Biochemist: The target is a SinR family protein from Alphaproteobacteria: MATYIIGYDLNREGANYSARNKALTDRIKELFPTYWHHLDSTWLVVSSYTAVQIRDDLGRFLDNNDELFVGTVGAPAAWKGFSQRGSSWLKSHL

The starting design is a nanobody: QVQLQESGGGLVEAGGSLRLSCLGSGLISSVDIVGWFRQAPGKEREFVASISTSDGSTNYADSVKGRFTISRDNAKNTVYLQMSSLKPEDTAVYYCAGYRILRPSVWGQGTQVTVSS

Predicted structure:
């Protein structure tokens, strides 16, 4: 089990941005029931999958102009401005 | 190929209990995670609970912790959601779903749970 950061940048051009964003975020929620999403395009998830597996799975929802980063994350870490629930999650999983 | 079928939904009074079942031929061996989701009319689908098919570890939405229990019976290829202390806000269509990395998700047709006050 590791905590991963998932960061992405979806191309906002074209009529289908909303549909692509929904498909990607739905997939993240489906694969990673233990997740943190308190930034626009950044998620933390807990998983035993490898970073490569996560990249390859989520990559199916991206086009040639999109970017994706997947990496492990842990202490030391710092944050500011999140709710008590958002902060408590970070304290428990980092 | 996995096909999922939910059962056990129905009408129940507040404070009552129901057990939902999710049956799938080959469910345990063909997915990494089995989850329960729910959707009330006009709302987005929300996560309820999940269980890993490999080590049996579980996760719950905050709104159901302490009231709902997810479990599995490998011999019957079945995942259960035991719901207790039900509230009217638990009223929804409940869906069972299976997930495997690098594979499309599989979903059941849903079972209605209605909690009367």
């Amino acid at each position: 089990m590791a905590t991963y950061i998932i960061g992405y940048d979806l191309n906002r051009e074209g009529a289908n941005y909303s549909a692509r964003n929904k498909a990607l975020t739905d997939r993240i929620k489906e694969l990673f029931p233990t997740y943190w999403h308190h930034l626009d395009s950044t998620w933390l998830v807990v998983s035993s999958y490898t970073a490569v597996q996560i990249r390859d799975d989520l990559g199916r929802f991206l086009d040639n102009n999109d970017e994706l980063f997947v990496g492990t994350v842990g202490a030391p870490a710092a944050w500011k401005g999140f709710s008590q629930r958002g902060s408590s999650w970070l304290k428990s999983h980092l | 190929q996995v096909q999922l079928q939910e059962s056990g939904g129905g009408l129940v009074e507040a404070g009552g209990s129901l057990r939902l079942s999710c049956l799938g031929s080959g469910l345990i061996s063909s997915v990494d995670i089995v989850g329960w989701f729910r959707q009330a009319p006009g709302k987005e689908r929300e996560f309820v609970a999940s269980i890993s098919t490999s080590d049996g570890s579980t996760n719950y939405a905050d709104s159901v912790k302490g009231r709902f229990t997810i479990s599995r019976d490998n011999a019957k290829n079945t995942v259960y959601l035991q719901m207790s202390s039900l509230k009217p806000e638990d009223t929804a269509v409940y869906y069972c779903a299976g997930y495997r990395i690098l594979r499309p998700s599989v979903w059941g047709q849903g079972t209605q749970v209605t909690v009367s006050s």

Numbering sequentially along each chain, how does it sit?

Structural biologist: All structures and binding changes here are computed, not measured. CDR3 lies against helical target residues: Y99 meets E30, the backbones of R100 and R103 hydrogen-bond to R27, I101 touches Q53, D57 and loop residue Y49, and L102 lies along D56, D57 and R60. Elsewhere, binder D32 hydrogen-bonds to target Y49, and binder F47 and N59 rest against target P33.

Biochemist: True or false: L102->D is predicted to bind less tightly than the start.

Structural biologist: True, far less tightly, with no reliable placement. Aspartate probably sacrifices leucine's packing while bringing negative charge near target D56 and D57.

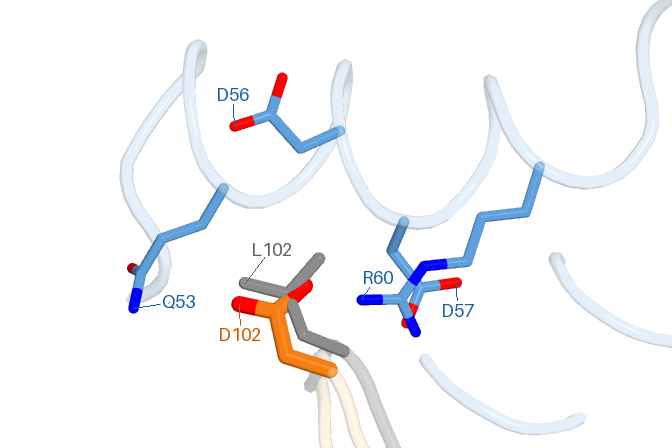
L102->D near target D56, D57 and R60, with old side chains gray, new ones orange and target residues blue. Only one of the repeated predictions is pictured each time, with dashes for its possible hydrogen bonds; the text goes by what most predictions agree on, which may be fewer bonds.

Biochemist: Would ordering I101->L, L102->G and R103->E together give me a better binder?

Structural biologist: No, a far worse one is predicted, and its pose is uncertain. Glycine removes the side chain lying against target R60, but any of these CDR3 substitutions could be responsible.

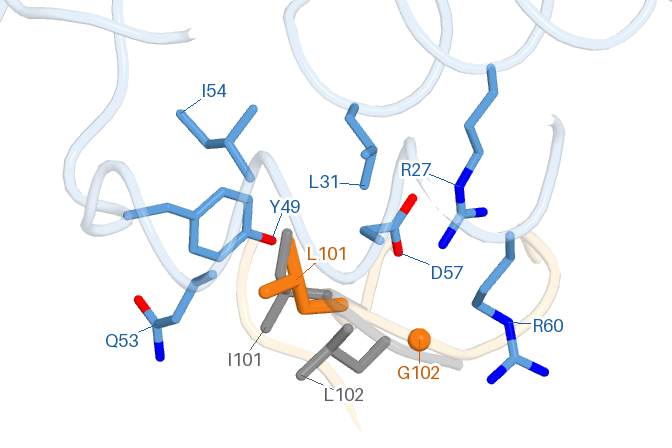
I101->L and L102->G near target Y49, D57 and R60.

Biochemist: Would D32->I, in CDR1, outcompete the best design so far?

Structural biologist: No, it is expected to lose badly, without a dependable pose. Isoleucine cannot make aspartate's hydrogen bond to target Y49, which suggests that bond matters.

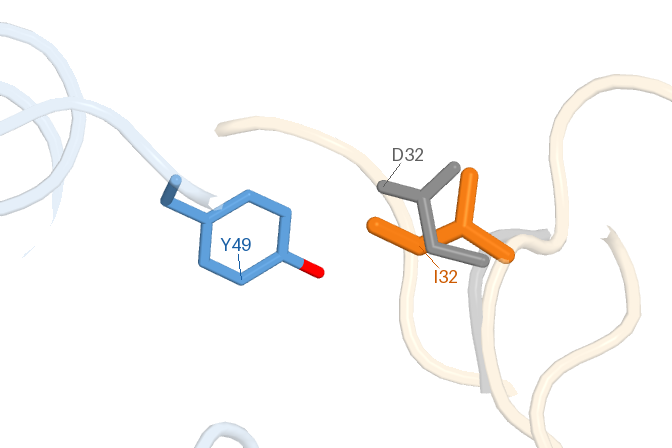
D32->I beside target Y49, laid onto the earlier pose.

Biochemist: How does predicted affinity change with L102->V and P104->Q?

Structural biologist: It falls sharply, leaving the placement unclear. Valine shortens leucine's reach toward target R60. Binder P104 only grazes target R27, though replacing it may loosen CDR3.

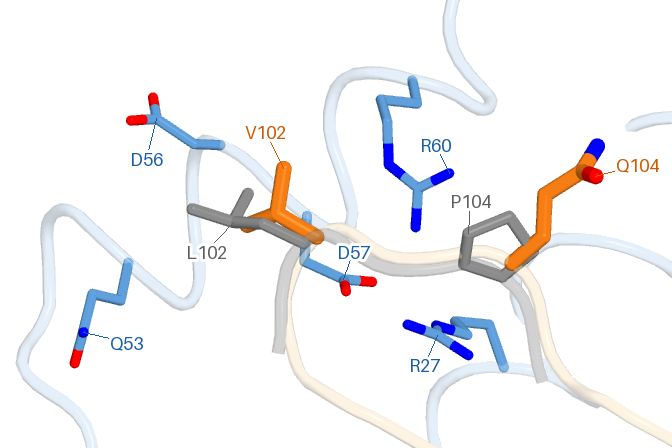
L102->V and P104->Q near target R27, D57 and R60.

Biochemist: True or false: I33->P with I101->V weakens predicted binding.

Structural biologist: True, greatly, and no convincing pose emerges. Binder I33 only brushes the target, but proline could distort CDR1, while valine offers less bulk against target Y49 and Q53.

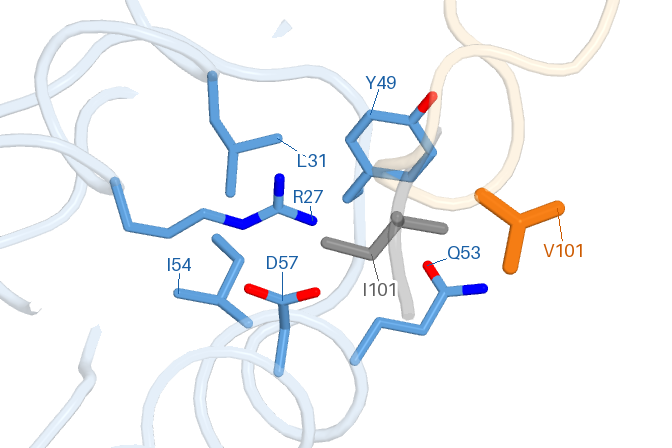
I101->V near target Y49, Q53 and D57.

Biochemist: Would ordering I101->L alone give me a better binder?

Structural biologist: No, the prediction is far worse, with no trustworthy placement. Leucine merely moves isoleucine's branch, so the fit against target Y49, Q53 and D57 seems sensitive to shape in this background.

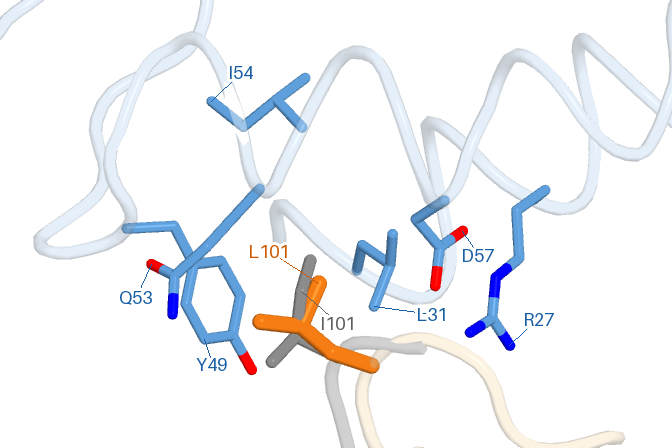
I101->L near target Y49, Q53 and D57.

Biochemist: Would Y99->F with S105->Y outcompete the best design so far?

Structural biologist: No, it is predicted to lose heavily, and its pose is unresolved. Binder 99 loses its hydroxyl beside target E30, and a large ring replaces a serine that skims target R27 and E30. Either could disturb the fit.

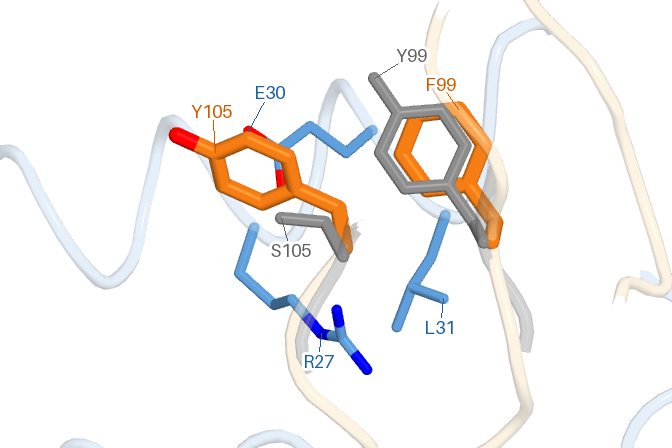
Y99->F and S105->Y near target R27 and E30, laid onto the earlier pose.

Biochemist: What do L102->V and R103->H do to predicted affinity?

Structural biologist: It falls, again without a reliable pose. Binder R103 holds target R27 through its backbone, which histidine shares, so the shortened 102 is a suspect, though not isolated.

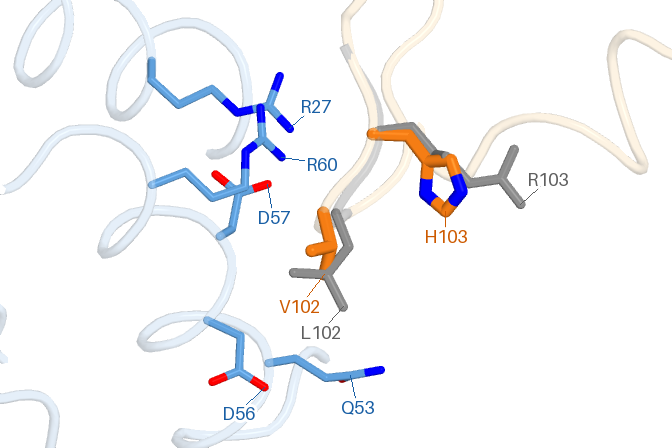
L102->V and R103->H near target R27, D57 and R60.

Biochemist: True or false: L102->R is predicted to bind less tightly.

Structural biologist: False; it binds far more tightly in the model and becomes the best design so far. Arginine keeps the backbone hydrogen bond to target D57 and rests against R60 despite their like charges. The pose shifts: binder I33 gains target Y49, F37 gains P33 and F47 gains T34, while N59's hydrogen bond to target T34 and D62's salt bridge to target R85 disappear. That reseating may explain the gain.

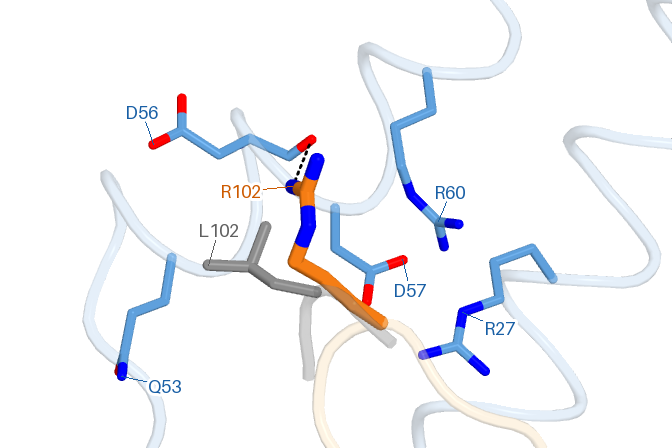
L102->R near target D56, D57 and R60.

Biochemist: Would ordering S52->H, I101->V and R102->T improve on that?

Structural biologist: No, a far worse binder is expected, with uncertain placement. Binder S52, in CDR2, gives up the hydroxyl that bonds to target S48, and both CDR3 side chains shrink. Their effects cannot be separated.

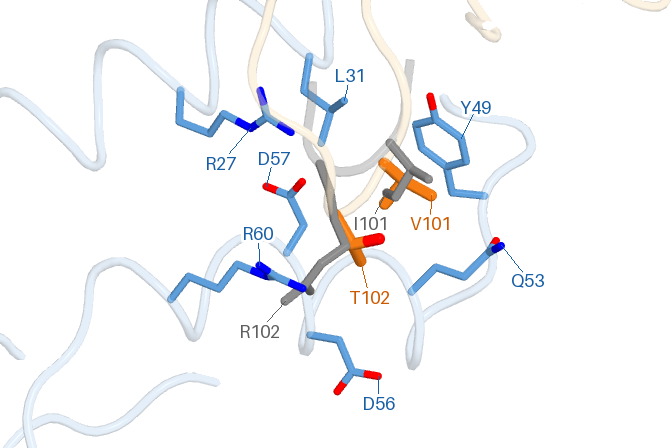
I101->V and R102->T near target Y49, D57 and R60.

Biochemist: Would R102->L with S105->P outcompete the best design so far?

Structural biologist: Yes, it is predicted to win, and both carry forward. Leucine lies against target D57 and R60 without the charge repulsion, and proline settles against target E30, which serine only skimmed. This variant differs from the start solely by S105->P, so proline accounts for that net gain, perhaps also by stiffening CDR3.

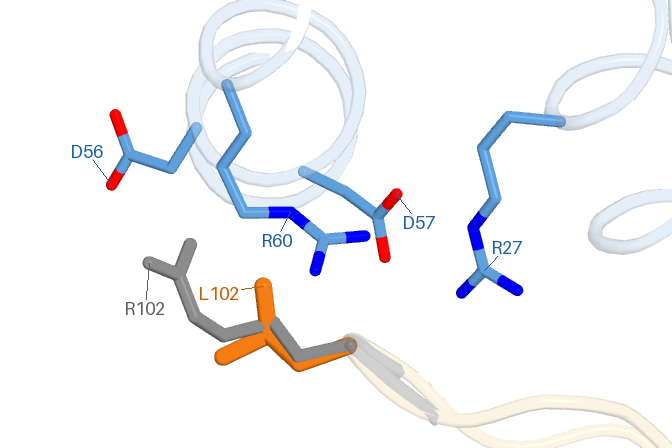
R102->L near target D56, D57 and R60.

Biochemist: Describe the change in predicted affinity from S57->N and Y99->L.

Structural biologist: It drops steeply, and no dependable pose remains. Binder S57 hydrogen-bonds to target M1's backbone, while Y99 by now spans target E30, L31, F32 and P33. Leucine probably covers that patch poorly, though asparagine may contribute.

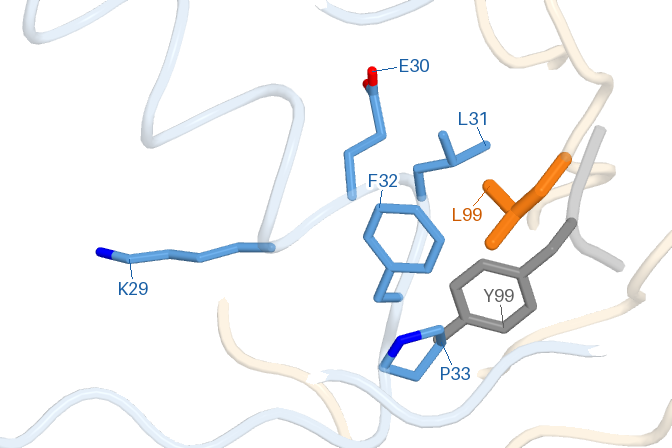
Y99->L near target E30, L31, F32 and P33.

Biochemist: True or false: S54->A, T58->N and I101->L together weaken predicted binding.

Structural biologist: False; it strengthens, and this becomes the best design so far. Binder 54 makes no steady contact, and 58 only brushes target M1. L101 keeps target Y49 and Q53 but leaves D57, and binder S52 loses its bond to target S48. These contacts don't explain the gain. Since I101->L alone hurt the starting design, context evidently matters.

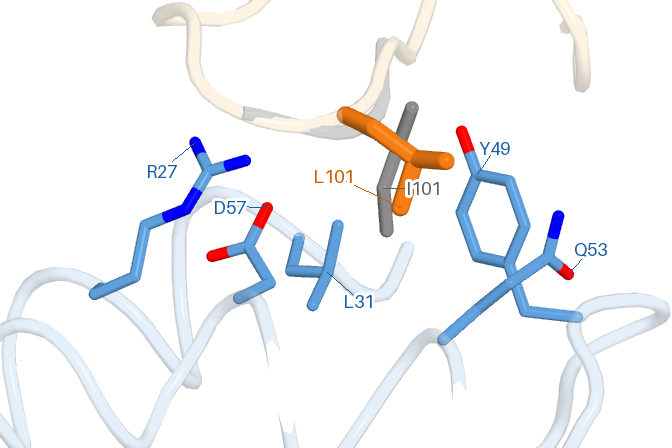
I101->L near target Y49, Q53 and D57.

Biochemist: Would ordering I33->L, R100->L and L101->F give me a better binder?

Structural biologist: No, a far worse one is predicted. Binder 100 keeps its backbone bond to target R27, and F101 adds contact with D57. But binder 33 swaps target Y49 for M1 and P33, and binder S57 stops resting against M1. Those losses may outweigh the added contacts.

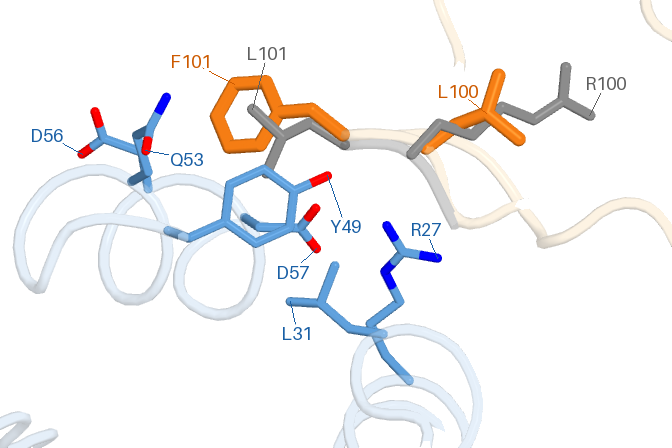
R100->L and L101->F near target R27, Y49 and D57.

Biochemist: Would D32->A, L101->Y and L102->F outcompete the best design so far?

Structural biologist: No, that variant is expected to lose. The rings add contacts with target D56 and D57, and Y101 hydrogen-bonds to Q53's backbone. However, alanine loses the hydrogen bond to target Y49, and binder I33 leaves Y49 for M1. A looser hold on Y49 is one plausible cause.

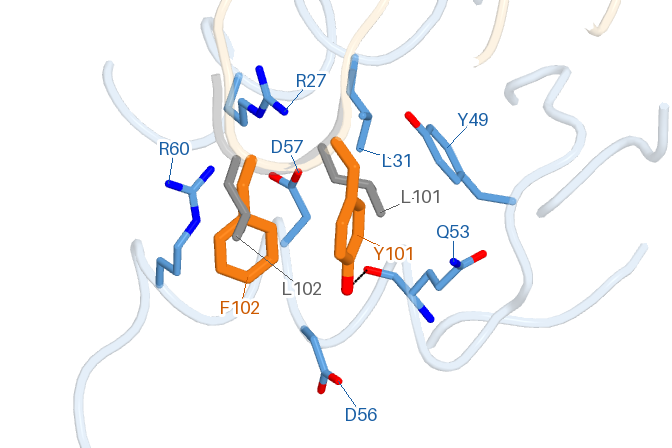
L101->Y and L102->F near target Y49, Q53, D57 and R60.

Biochemist: How does Y99->F alone change predicted affinity?

Structural biologist: It falls. The ring keeps target E30, F32 and P33 but loses L31, although binder K65 gains a hydrogen bond to target S92's backbone and L101 regains D57. Tyrosine's hydroxyl apparently helps the fit.

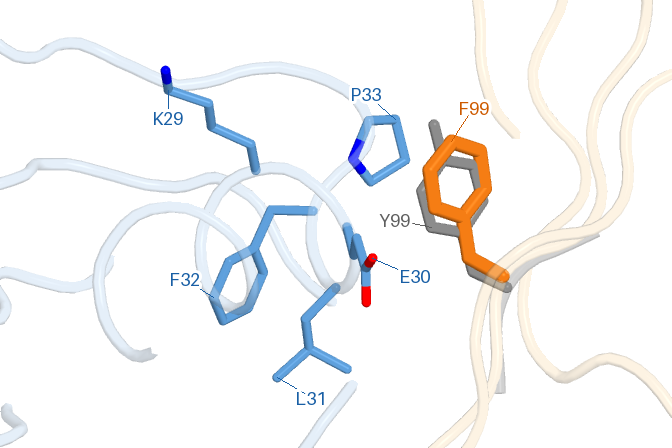
Y99->F near target E30, L31, F32 and P33.

Biochemist: True or false: I51->L with S52->T is predicted to bind less tightly.

Structural biologist: True. Threonine gains a hydrogen bond and packing with target S48, but binder 51 and S57 lose target M1, and N59 loses target V46. The new bond seems to come at its CDR2 neighbours' expense.

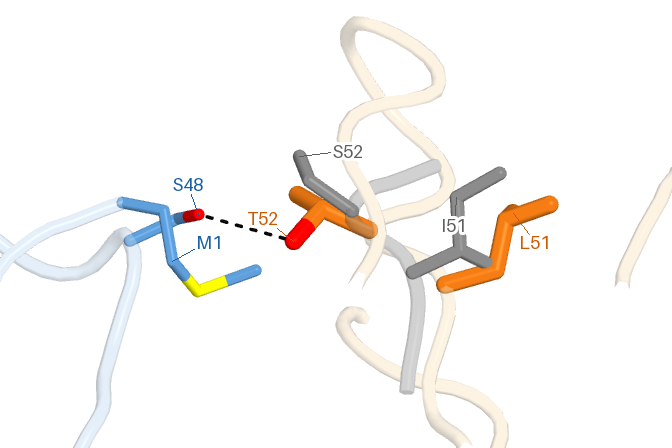
I51->L and S52->T near target M1 and S48.

Biochemist: Would ordering S50->K, in CDR2, give me a better binder?

Structural biologist: No, the prediction is far worse. Lysine still touches target P33 and hydrogen-bonds to K29's backbone, but the pose shifts. Binder F37 and F47 lose P33, I33 trades Y49 for P33, and K65 approaches the like-charged target R85. The long side chain probably crowds a spot that suits serine.

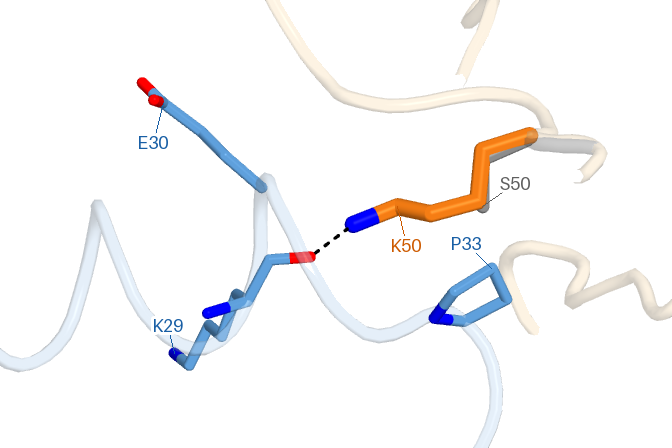
S50->K near target K29, E30 and P33, with the old binder laid onto the new pose.

Biochemist: Which design comes out best overall?

Structural biologist: The one carrying S54->A, T58->N, I101->L and S105->P. It has a confidently modelled interface and is predicted to bind far better than the start.

Its sequence is: QVQLQESGGGLVEAGGSLRLSCLGSGLISSVDIVGWFRQAPGKEREFVASISTADGSNNYADSVKGRFTISRDNAKNTVYLQMSSLKPEDTAVYYCAGYRLLRPPVWGQGTQVTVSS

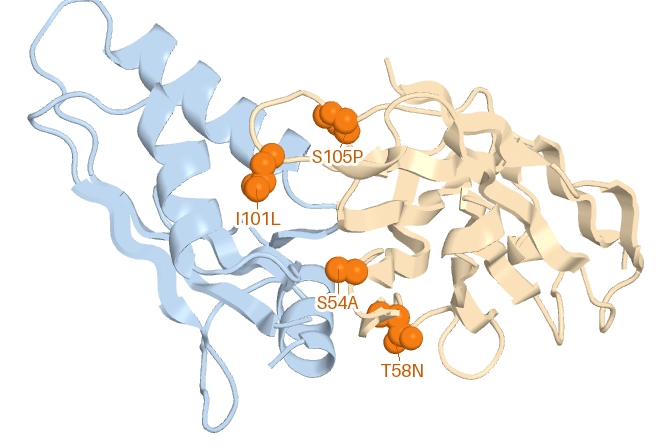
The final complex, with target pale blue, binder pale orange and side chains differing from the start as orange spheres.

Biochemist: What does this target want from a binder?

Structural biologist: The predictions favor a CDR3 whose backbone hydrogen-bonds to target R27, Y49 and D57. They favor tyrosine at binder 99 across target E30 to P33, and proline at 105 against E30. Binder 101 suits isoleucine or leucine, depending on context, and 102 suits leucine or arginine, both long enough to lie against target R60.

Outside CDR3, they favor binder D32 and I33 holding target Y49, a small S50 alongside F37 and F47 around target P33, and S57 at target M1.

They disfavor aspartate at binder 102, isoleucine at 32, phenylalanine at 99 and lysine at 50. Variants with short residues at 102, or valine or aromatic rings at 101, also fare worse, though always alongside other substitutions. An added contact is a poor bargain when it loosens the hold on target Y49, P33 or M1.